Interviewer: An aspartate closes the chain of our target, an HTH HARE-type domain-containing protein from a Bacillota bacterium, and lies within the site facing our antibody Fv.

The target sequence is: MPRDKGSDRVLDIVETLLKAQLHAIEDLRISGAKTIPAPRPLAPMSKNKSKSQTRMAYEVLFSAGQPLHVNDIVQRINESFSVSVTRDALVSALVKKVAQEKEFVKTEKNTYGLLGRD

The starting Fv is: VH: QVQLVQSGAEVRKPGASVTVSCKTSGYTFTNHAVVWVRQAPGQGLEWMGVIDTNYNLIYFAQKFKGRVTLTRDTSTSTVFMELSSLRSDDTAIYYCARLKGILHGGILAYILDFWGQGTLVTVSS VL: DIVMTQSPLSLPVTPGEAASISCRSSQSLDGGYGKKSLDWYLQKPGQSPQLLIYLASKRFTGVPHRFSGSGSGTEFTLKISRVEAEDVGVYYCMQPIRGRTFGQGTKVEIK

How do they meet?

Designer: Every structure and binding outcome here comes from prediction, not measurement. Antibody residues carry H: or L: for heavy or light chain, target residues have no prefix, and numbering is sequential along each chain. CDR-H2 lies against a helix bearing Tyr58 and Phe62, CDR-H3 covers the strands around Val105 and Leu114, and CDR-H1 meets the tail, Gly116 to Asp118. Each mutant is built on and compared with the reference, the best design so far.

Interviewer: What does H:p.Tyr27Phe/H:p.Tyr55Gln do?

Designer: It is expected to hurt badly. H:Tyr55 rests against Arg55 and Tyr58 and hydrogen-bonds to Glu103, while H:Tyr27 only grazes Asp118. Losing the ring against the helix may matter, but the mutant has no reliable pose to inspect.

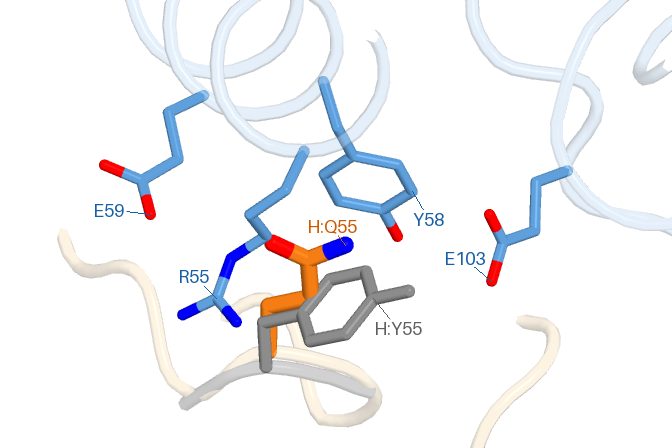
H:p.Tyr55Gln on the reference pose near Arg55, Tyr58 and Glu103, with the old side chain gray, the new orange and target residues blue. Here and below, any dashes link polar atoms that lie close in one sampled model; only those that persist from model to model count as bonds in the text.

Interviewer: And H:p.Tyr27Lys/H:p.Tyr55Phe/H:p.Gly106Ser/L:p.Tyr33Leu?

Designer: This too is expected to hurt greatly. Phenylalanine lacks the hydroxyl H:Tyr55 offers Glu103, and leucine replaces the L:Tyr33 ring beside Glu108. Without a dependable pose, the cause stays open.

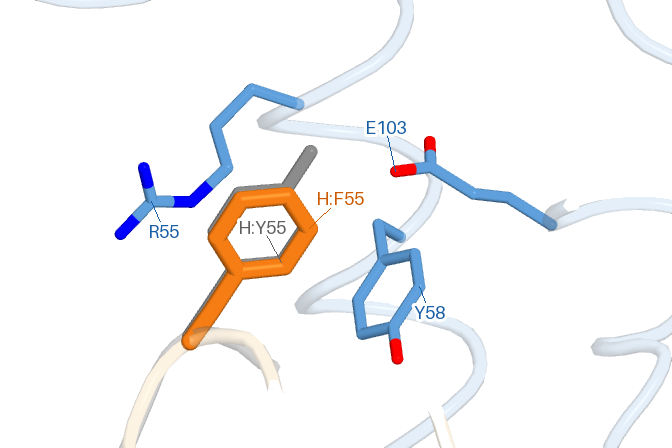
H:p.Tyr55Phe on the reference pose, beside Arg55, Tyr58 and Glu103.

Interviewer: What about H:p.Asn54Lys/H:p.Leu103Lys/H:p.Tyr110Asn/L:p.Pro96Ser?

Designer: It is expected to help, and becomes the reference. H:Lys54 turns a hydrogen bond with Glu103 into a salt bridge, despite the positive Lys97 nearby. H:Lys103 trades leucine's contact with Thr107 for packing against Val105 and a hydrogen bond to the Lys106 backbone. H:Asn110 gives up tyrosine's contacts with Gly65 and Gln66, keeps the Leu114 backbone bond, and adds bonds to the Gly116 and Asp118 backbone. L:Ser96 makes no lasting contact.

The antibody shifts, and H:Ala33 pairs backbone to backbone with Gly116. The smaller asparagine may let the tail settle closer, though no mutation can take sole credit.

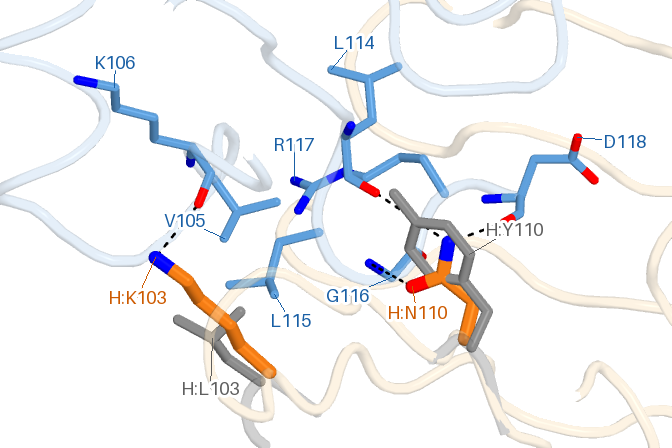
H:p.Tyr110Asn/H:p.Leu103Lys with Val105, Lys106 and Leu114 through Asp118.

Interviewer: How does H:p.Tyr55Phe/H:p.Gly106Lys fare?

Designer: The pair is expected to hurt severely. H:Phe55 keeps the ring contacts with Arg55 and Tyr58, and H:Lys106, like the glycine, only skims the strand. H:Tyr59 loses its packing with Phe62, and H:Asn110 with Asp118, but H:Asp52 gains a salt bridge to Arg117. These contacts don't explain so large a drop.

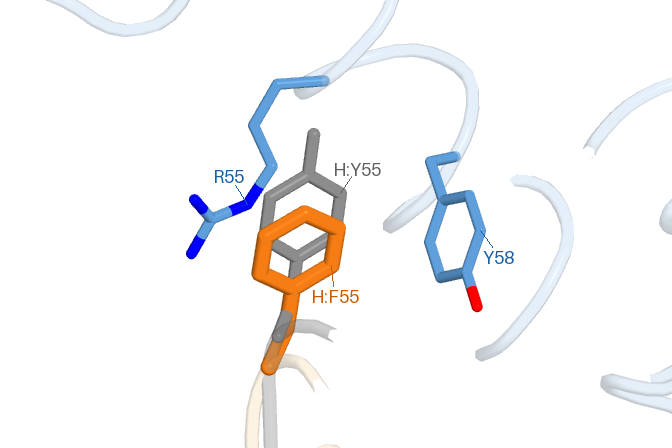
H:p.Tyr55Phe beside Arg55 and Tyr58.

Interviewer: What follows from H:p.Thr30Trp/H:p.Tyr59His/H:p.Leu99Asn/H:p.Lys103Arg?

Designer: That is expected to hurt a great deal. H:Trp30 loses the backbone bond to Arg117, and H:Asn99 exchanges leucine's packing along the tail for a bond to Gly116. H:Arg103 stays on Val105 but drops the Lys106 bond, while H:His59 still meets Phe62. A looser hold on the target's backbone is a plausible cause.

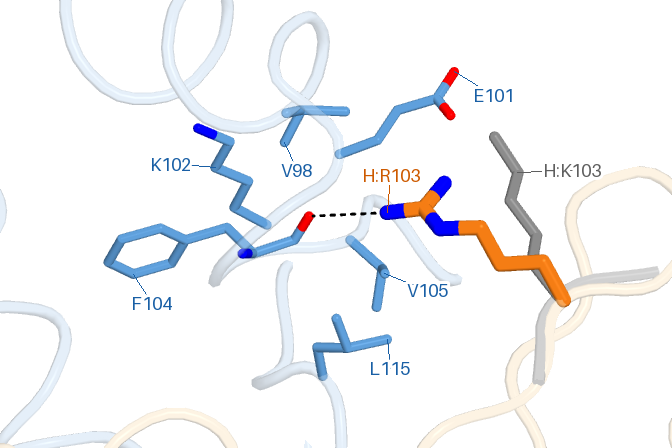
H:p.Lys103Arg near Lys102, Phe104, Val105 and Leu115.

Interviewer: And H:p.Tyr55Phe/H:p.Leu99Gln/H:p.Gly106Lys/L:p.Tyr33Asn?

Designer: It is expected to hurt sharply. H:Lys106 gains a salt bridge to Glu108, but L:Asn33 scarcely reaches that residue, H:Gln99 leaves the tail, and H:Ala33 loses its Gly116 bond. The new charge pair apparently cannot make up for those losses.

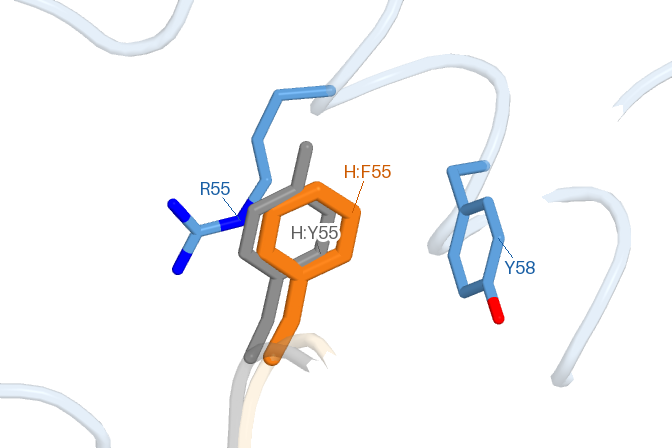
H:p.Tyr55Phe with Arg55 and Tyr58.

Interviewer: What of H:p.Asn31His/H:p.Gly101Ala/H:p.Lys103Gly/L:p.Tyr33Met?

Designer: Together they are expected to hurt badly. Glycine removes the H:Lys103 side chain lying along Val105, and H:Asn31, whose backbone bonds to Arg117, grows bulkier. Either could matter, but the mutant's placement is too uncertain to tell.

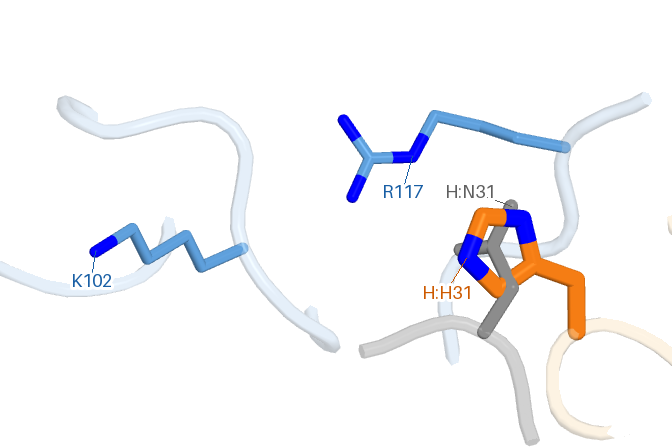
H:p.Asn31His near Lys102 and Arg117.

Interviewer: How about L:p.Gly34Gln/L:p.Ser37Leu?

Designer: This mutant is expected to help, and both mutations carry forward into the new reference. L:Gln34 reaches Gln66, where glycine has no stable contact. L:Leu37, like the serine, stays off the target, so any effect is presumably indirect. As the pose adjusts, L:Tyr33 moves from Glu108 into a largely nonpolar patch formed by Lys34, Ile36, Pro67, Leu68 and Thr111. H:Tyr59 moves from Phe62 to Pro41, and H:Leu108 picks up Pro67, although H:Asn110 loses its Leu114 bond. The broader packing may explain the gain.

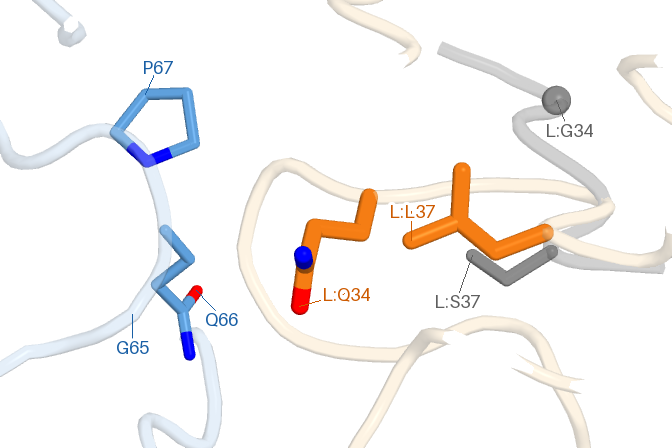
L:p.Gly34Gln/L:p.Ser37Leu with Gly65, Gln66 and Pro67.

Interviewer: What does H:p.Asp52Leu/H:p.Ile58Val/H:p.Leu108His/L:p.Tyr33Arg do?

Designer: It is expected to hurt greatly. Leucine cannot make H:Asp52's hydrogen bond to Tyr58, and both H:Leu108 and L:Tyr33, which lie against Pro67, become more polar. That suggests a chemical mismatch, though no trustworthy pose confirms it.

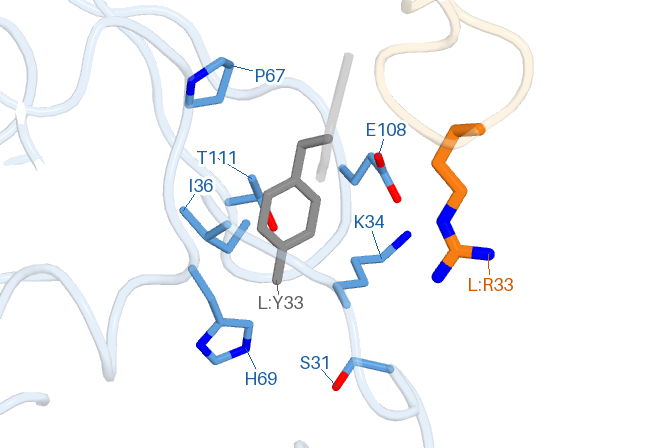
L:p.Tyr33Arg on the reference pose, among Lys34, Ile36, Pro67 and Thr111.

Interviewer: And L:p.Gly31Phe/L:p.Tyr33Asn?

Designer: That pair is expected to hurt. L:Asn33 hydrogen-bonds to Glu108 but vacates the tyrosine's patch around Ile36. L:Phe31 only brushes Gln66, much as glycine does, and L:Gln34 loses its packing there. A polar contact seems a poor exchange for a well-seated ring.

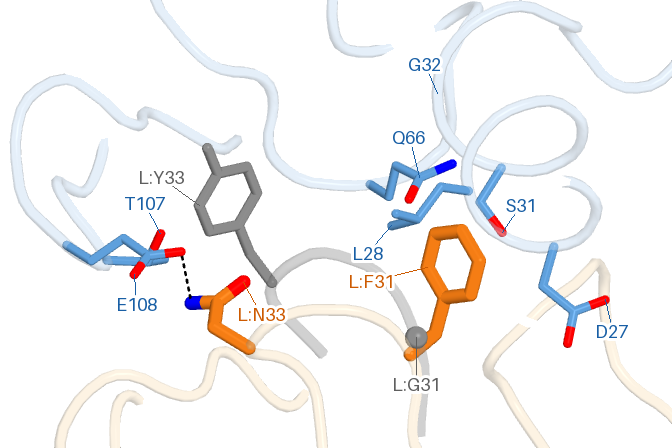
L:p.Tyr33Asn/L:p.Gly31Phe near Gln66, Thr107 and Glu108.

Interviewer: How does H:p.Ile58Thr/H:p.Gly101Ala/H:p.Lys103Leu/H:p.Asn110Tyr compare?

Designer: It is expected to hurt. H:Thr58, like the isoleucine, hardly meets the target. H:Ala101 gains a backbone bond with Gly116, but H:Leu103 loses the Lys106 bond, and H:Tyr110 leaves the Gly116 and Arg117 backbone for Gly65, Gln66 and Leu114. CDR-H1 returns toward its starting contacts, losing the backbone bonds from H:Thr30 and H:Ala33. The reversions probably undo part of the earlier gain.

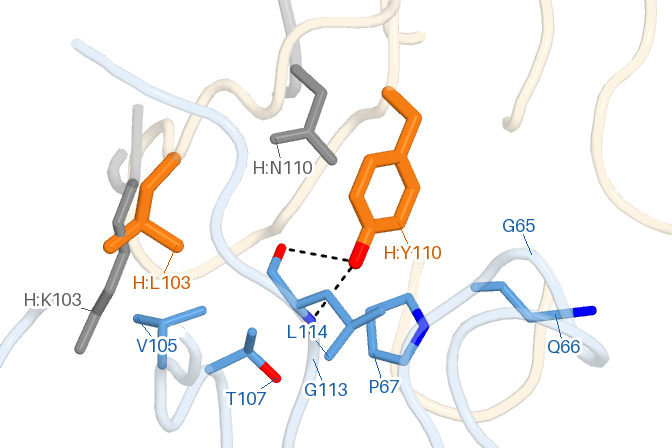
H:p.Asn110Tyr/H:p.Lys103Leu with Gly65, Gln66, Val105, Thr107 and Leu114.

Interviewer: What about H:p.Gly106Lys/H:p.Asn110Tyr?

Designer: This is expected to hurt severely. H:Lys106 leans on Glu108, which glycine only grazes, but forms no salt bridge. H:Tyr110 bonds to Leu114 instead of the tail, and H:Ala33 lets go of Gly116 and Arg117, which may outweigh the added contact.

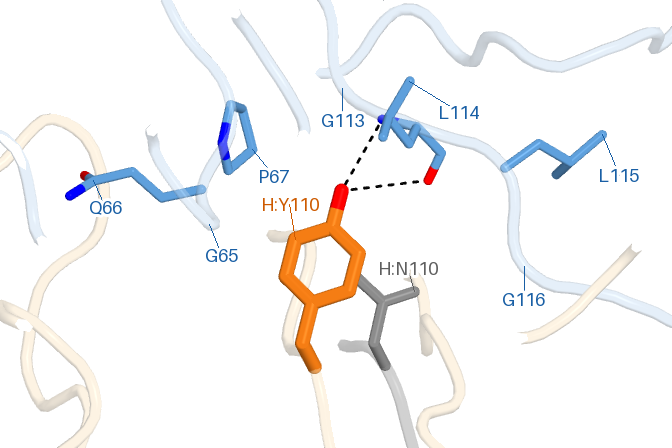
H:p.Asn110Tyr beside Gln66, Leu114 and Gly116.

Interviewer: What happens with H:p.Asn31Asp/H:p.Asp52Tyr/H:p.Leu99Ser/L:p.Tyr33Gln?

Designer: The combination is expected to hurt greatly. Tyrosine may crowd the spot where H:Asp52 meets Tyr58 and Phe62, serine is probably too short to replace H:Leu99 along the tail, and glutamine removes the L:Tyr33 ring from its patch. With no reliable pose, these remain guesses.

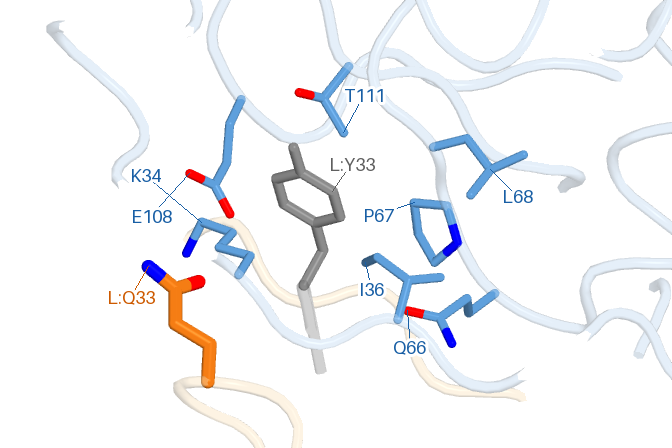
L:p.Tyr33Gln on the reference pose, among Lys34, Ile36, Pro67, Leu68 and Thr111.

Interviewer: And H:p.Thr53Pro/H:p.Asn110Tyr?

Designer: Again, it is expected to hurt badly. H:Tyr110 turns to Gly65, Gln66 and Leu114, and the H:Ala33 bond disappears. Neither H:Thr53 nor its replacement holds the target, but proline could reshape CDR-H2, where H:Lys54 comes off Tyr58.

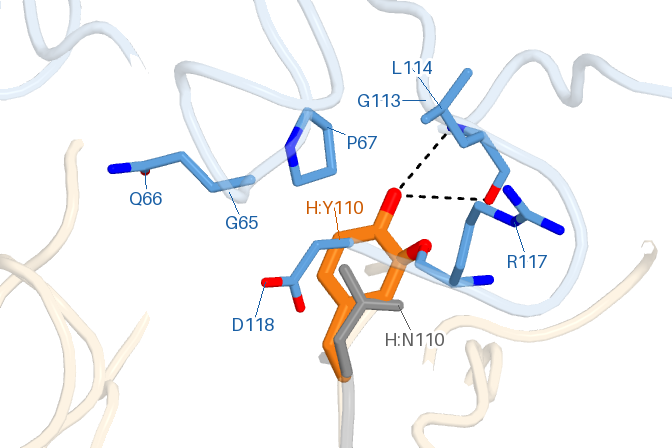
H:p.Asn110Tyr with Gly65, Gln66, Leu114, Arg117 and Asp118.

Interviewer: How does H:p.Asn110Tyr/L:p.Gly31Phe fare?

Designer: These two are expected to hurt sharply. L:Phe31 now rests against Gln66, which glycine merely skims, but H:Tyr110 again gives up asparagine's bonds to the tail. H:Thr30, H:Asn31 and H:Ala33 lose their backbone bonds too. The recurring pattern suggests that a large ring at this position changes how CDR-H1 sits on the tail.

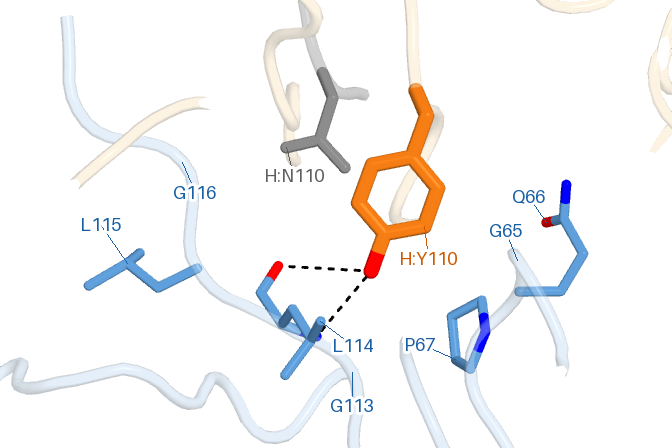
H:p.Asn110Tyr near Gly65, Gln66, Leu114 and Gly116.

Interviewer: What of H:p.Tyr59Lys/H:p.Leu99Ser/H:p.Gly101Val/H:p.Leu108Ile?

Designer: That mutant is expected to hurt a great deal. H:Lys59 leaves the tyrosine's seat on Arg40, Pro41 and Leu42 for Phe62, and H:Ser99 hardly reaches the tail that leucine covers. H:Val101 gains packing with Gly116, while H:Ile108 keeps Pro67 but swaps Val105 and Gly113 for Thr107. The lost packing seems to count for more than the new.

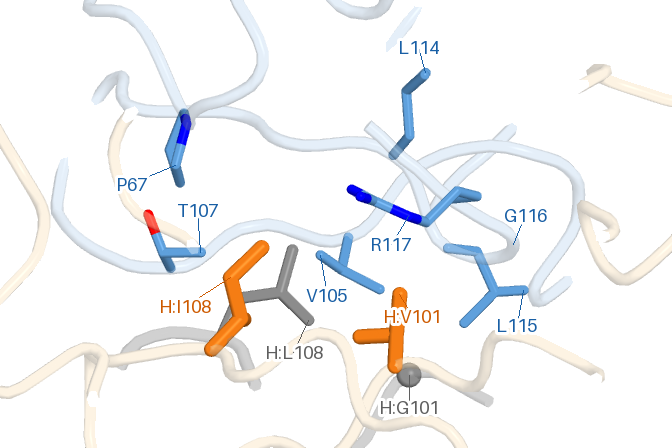
H:p.Leu108Ile/H:p.Gly101Val with Pro67, Val105, Thr107 and Gly116.

Interviewer: And H:p.Ala33Pro/H:p.Ile58Thr/H:p.Lys103Arg/H:p.Asn110Tyr?

Designer: They are expected to hurt severely. H:Pro33 loses alanine's contacts with Gly116 and Arg117, perhaps because proline has no backbone NH to donate, although the Gly116 bond also vanishes in other mutants restoring H:Tyr110. That tyrosine again turns from the tail toward Gln66. H:Arg103 only brushes Val105 and Lys106, and H:Thr58 stays peripheral.

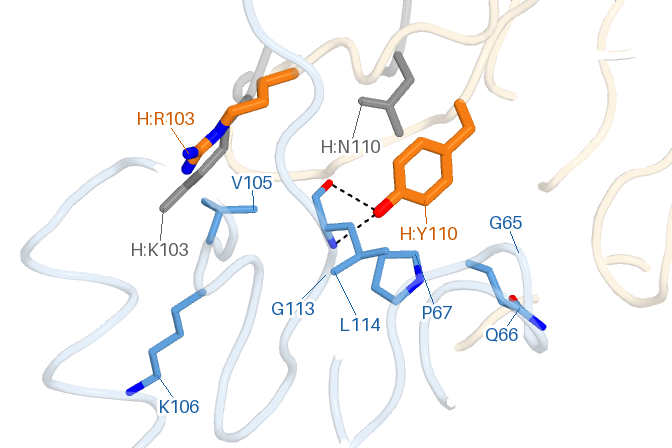
H:p.Asn110Tyr/H:p.Lys103Arg with Gln66, Pro67, Val105, Lys106 and Leu114.

Interviewer: Which design comes out best?

Designer: The predictions favor H:p.Asn54Lys/H:p.Leu103Lys/H:p.Tyr110Asn/L:p.Gly34Gln/L:p.Ser37Leu/L:p.Pro96Ser. It is expected to bind better than the starting Fv, and its interface is modelled with confidence.

Its sequence is: VH: QVQLVQSGAEVRKPGASVTVSCKTSGYTFTNHAVVWVRQAPGQGLEWMGVIDTKYNLIYFAQKFKGRVTLTRDTSTSTVFMELSSLRSDDTAIYYCARLKGIKHGGILANILDFWGQGTLVTVSS VL: DIVMTQSPLSLPVTPGEAASISCRSSQSLDGGYQKKLLDWYLQKPGQSPQLLIYLASKRFTGVPHRFSGSGSGTEFTLKISRVEAEDVGVYYCMQSIRGRTFGQGTKVEIK

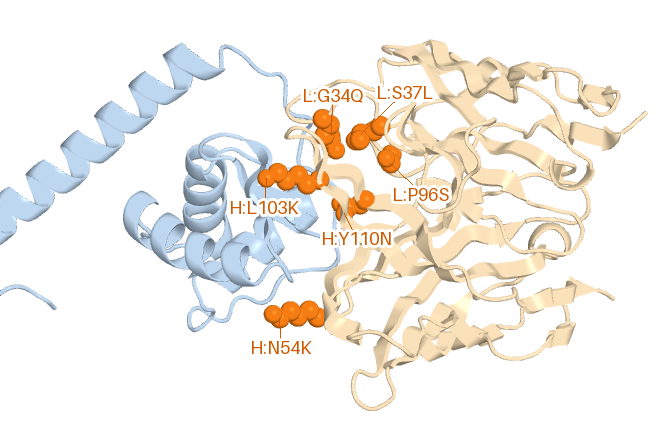
The final complex, with the target pale blue, the binder pale orange and side chains that differ from the start as orange spheres.

Interviewer: So what does this target want from a binder?

Designer: The predictions favor a close hold on the tail: backbone bonds from H:Thr30, H:Asn31 and H:Ala33, a small amide at H:Asn110, nonpolar packing from H:Leu99, and the positive L:Arg100 against Asp118. Along the helix, they favor a short hydrogen-bonding side chain at H:Asp52, tyrosine at H:Tyr55 and an aliphatic H:Leu57. Lysine appears to suit H:Lys54, facing Glu103, and H:Lys103, reaching across Val105 to the Lys106 backbone. The loops around Pro41 and Pro67 take the rings of H:Tyr59 and L:Tyr33 and the nonpolar H:Leu108, with L:Gln34 beside Gln66.

They disfavor mutants that restore H:Tyr110, make H:Leu99 polar, enlarge H:Gly101 or H:Gly106, or replace H:Asp52, H:Tyr55, H:Lys103 or L:Tyr33. Because every mutant combines mutations, each preference at a single position remains an inference.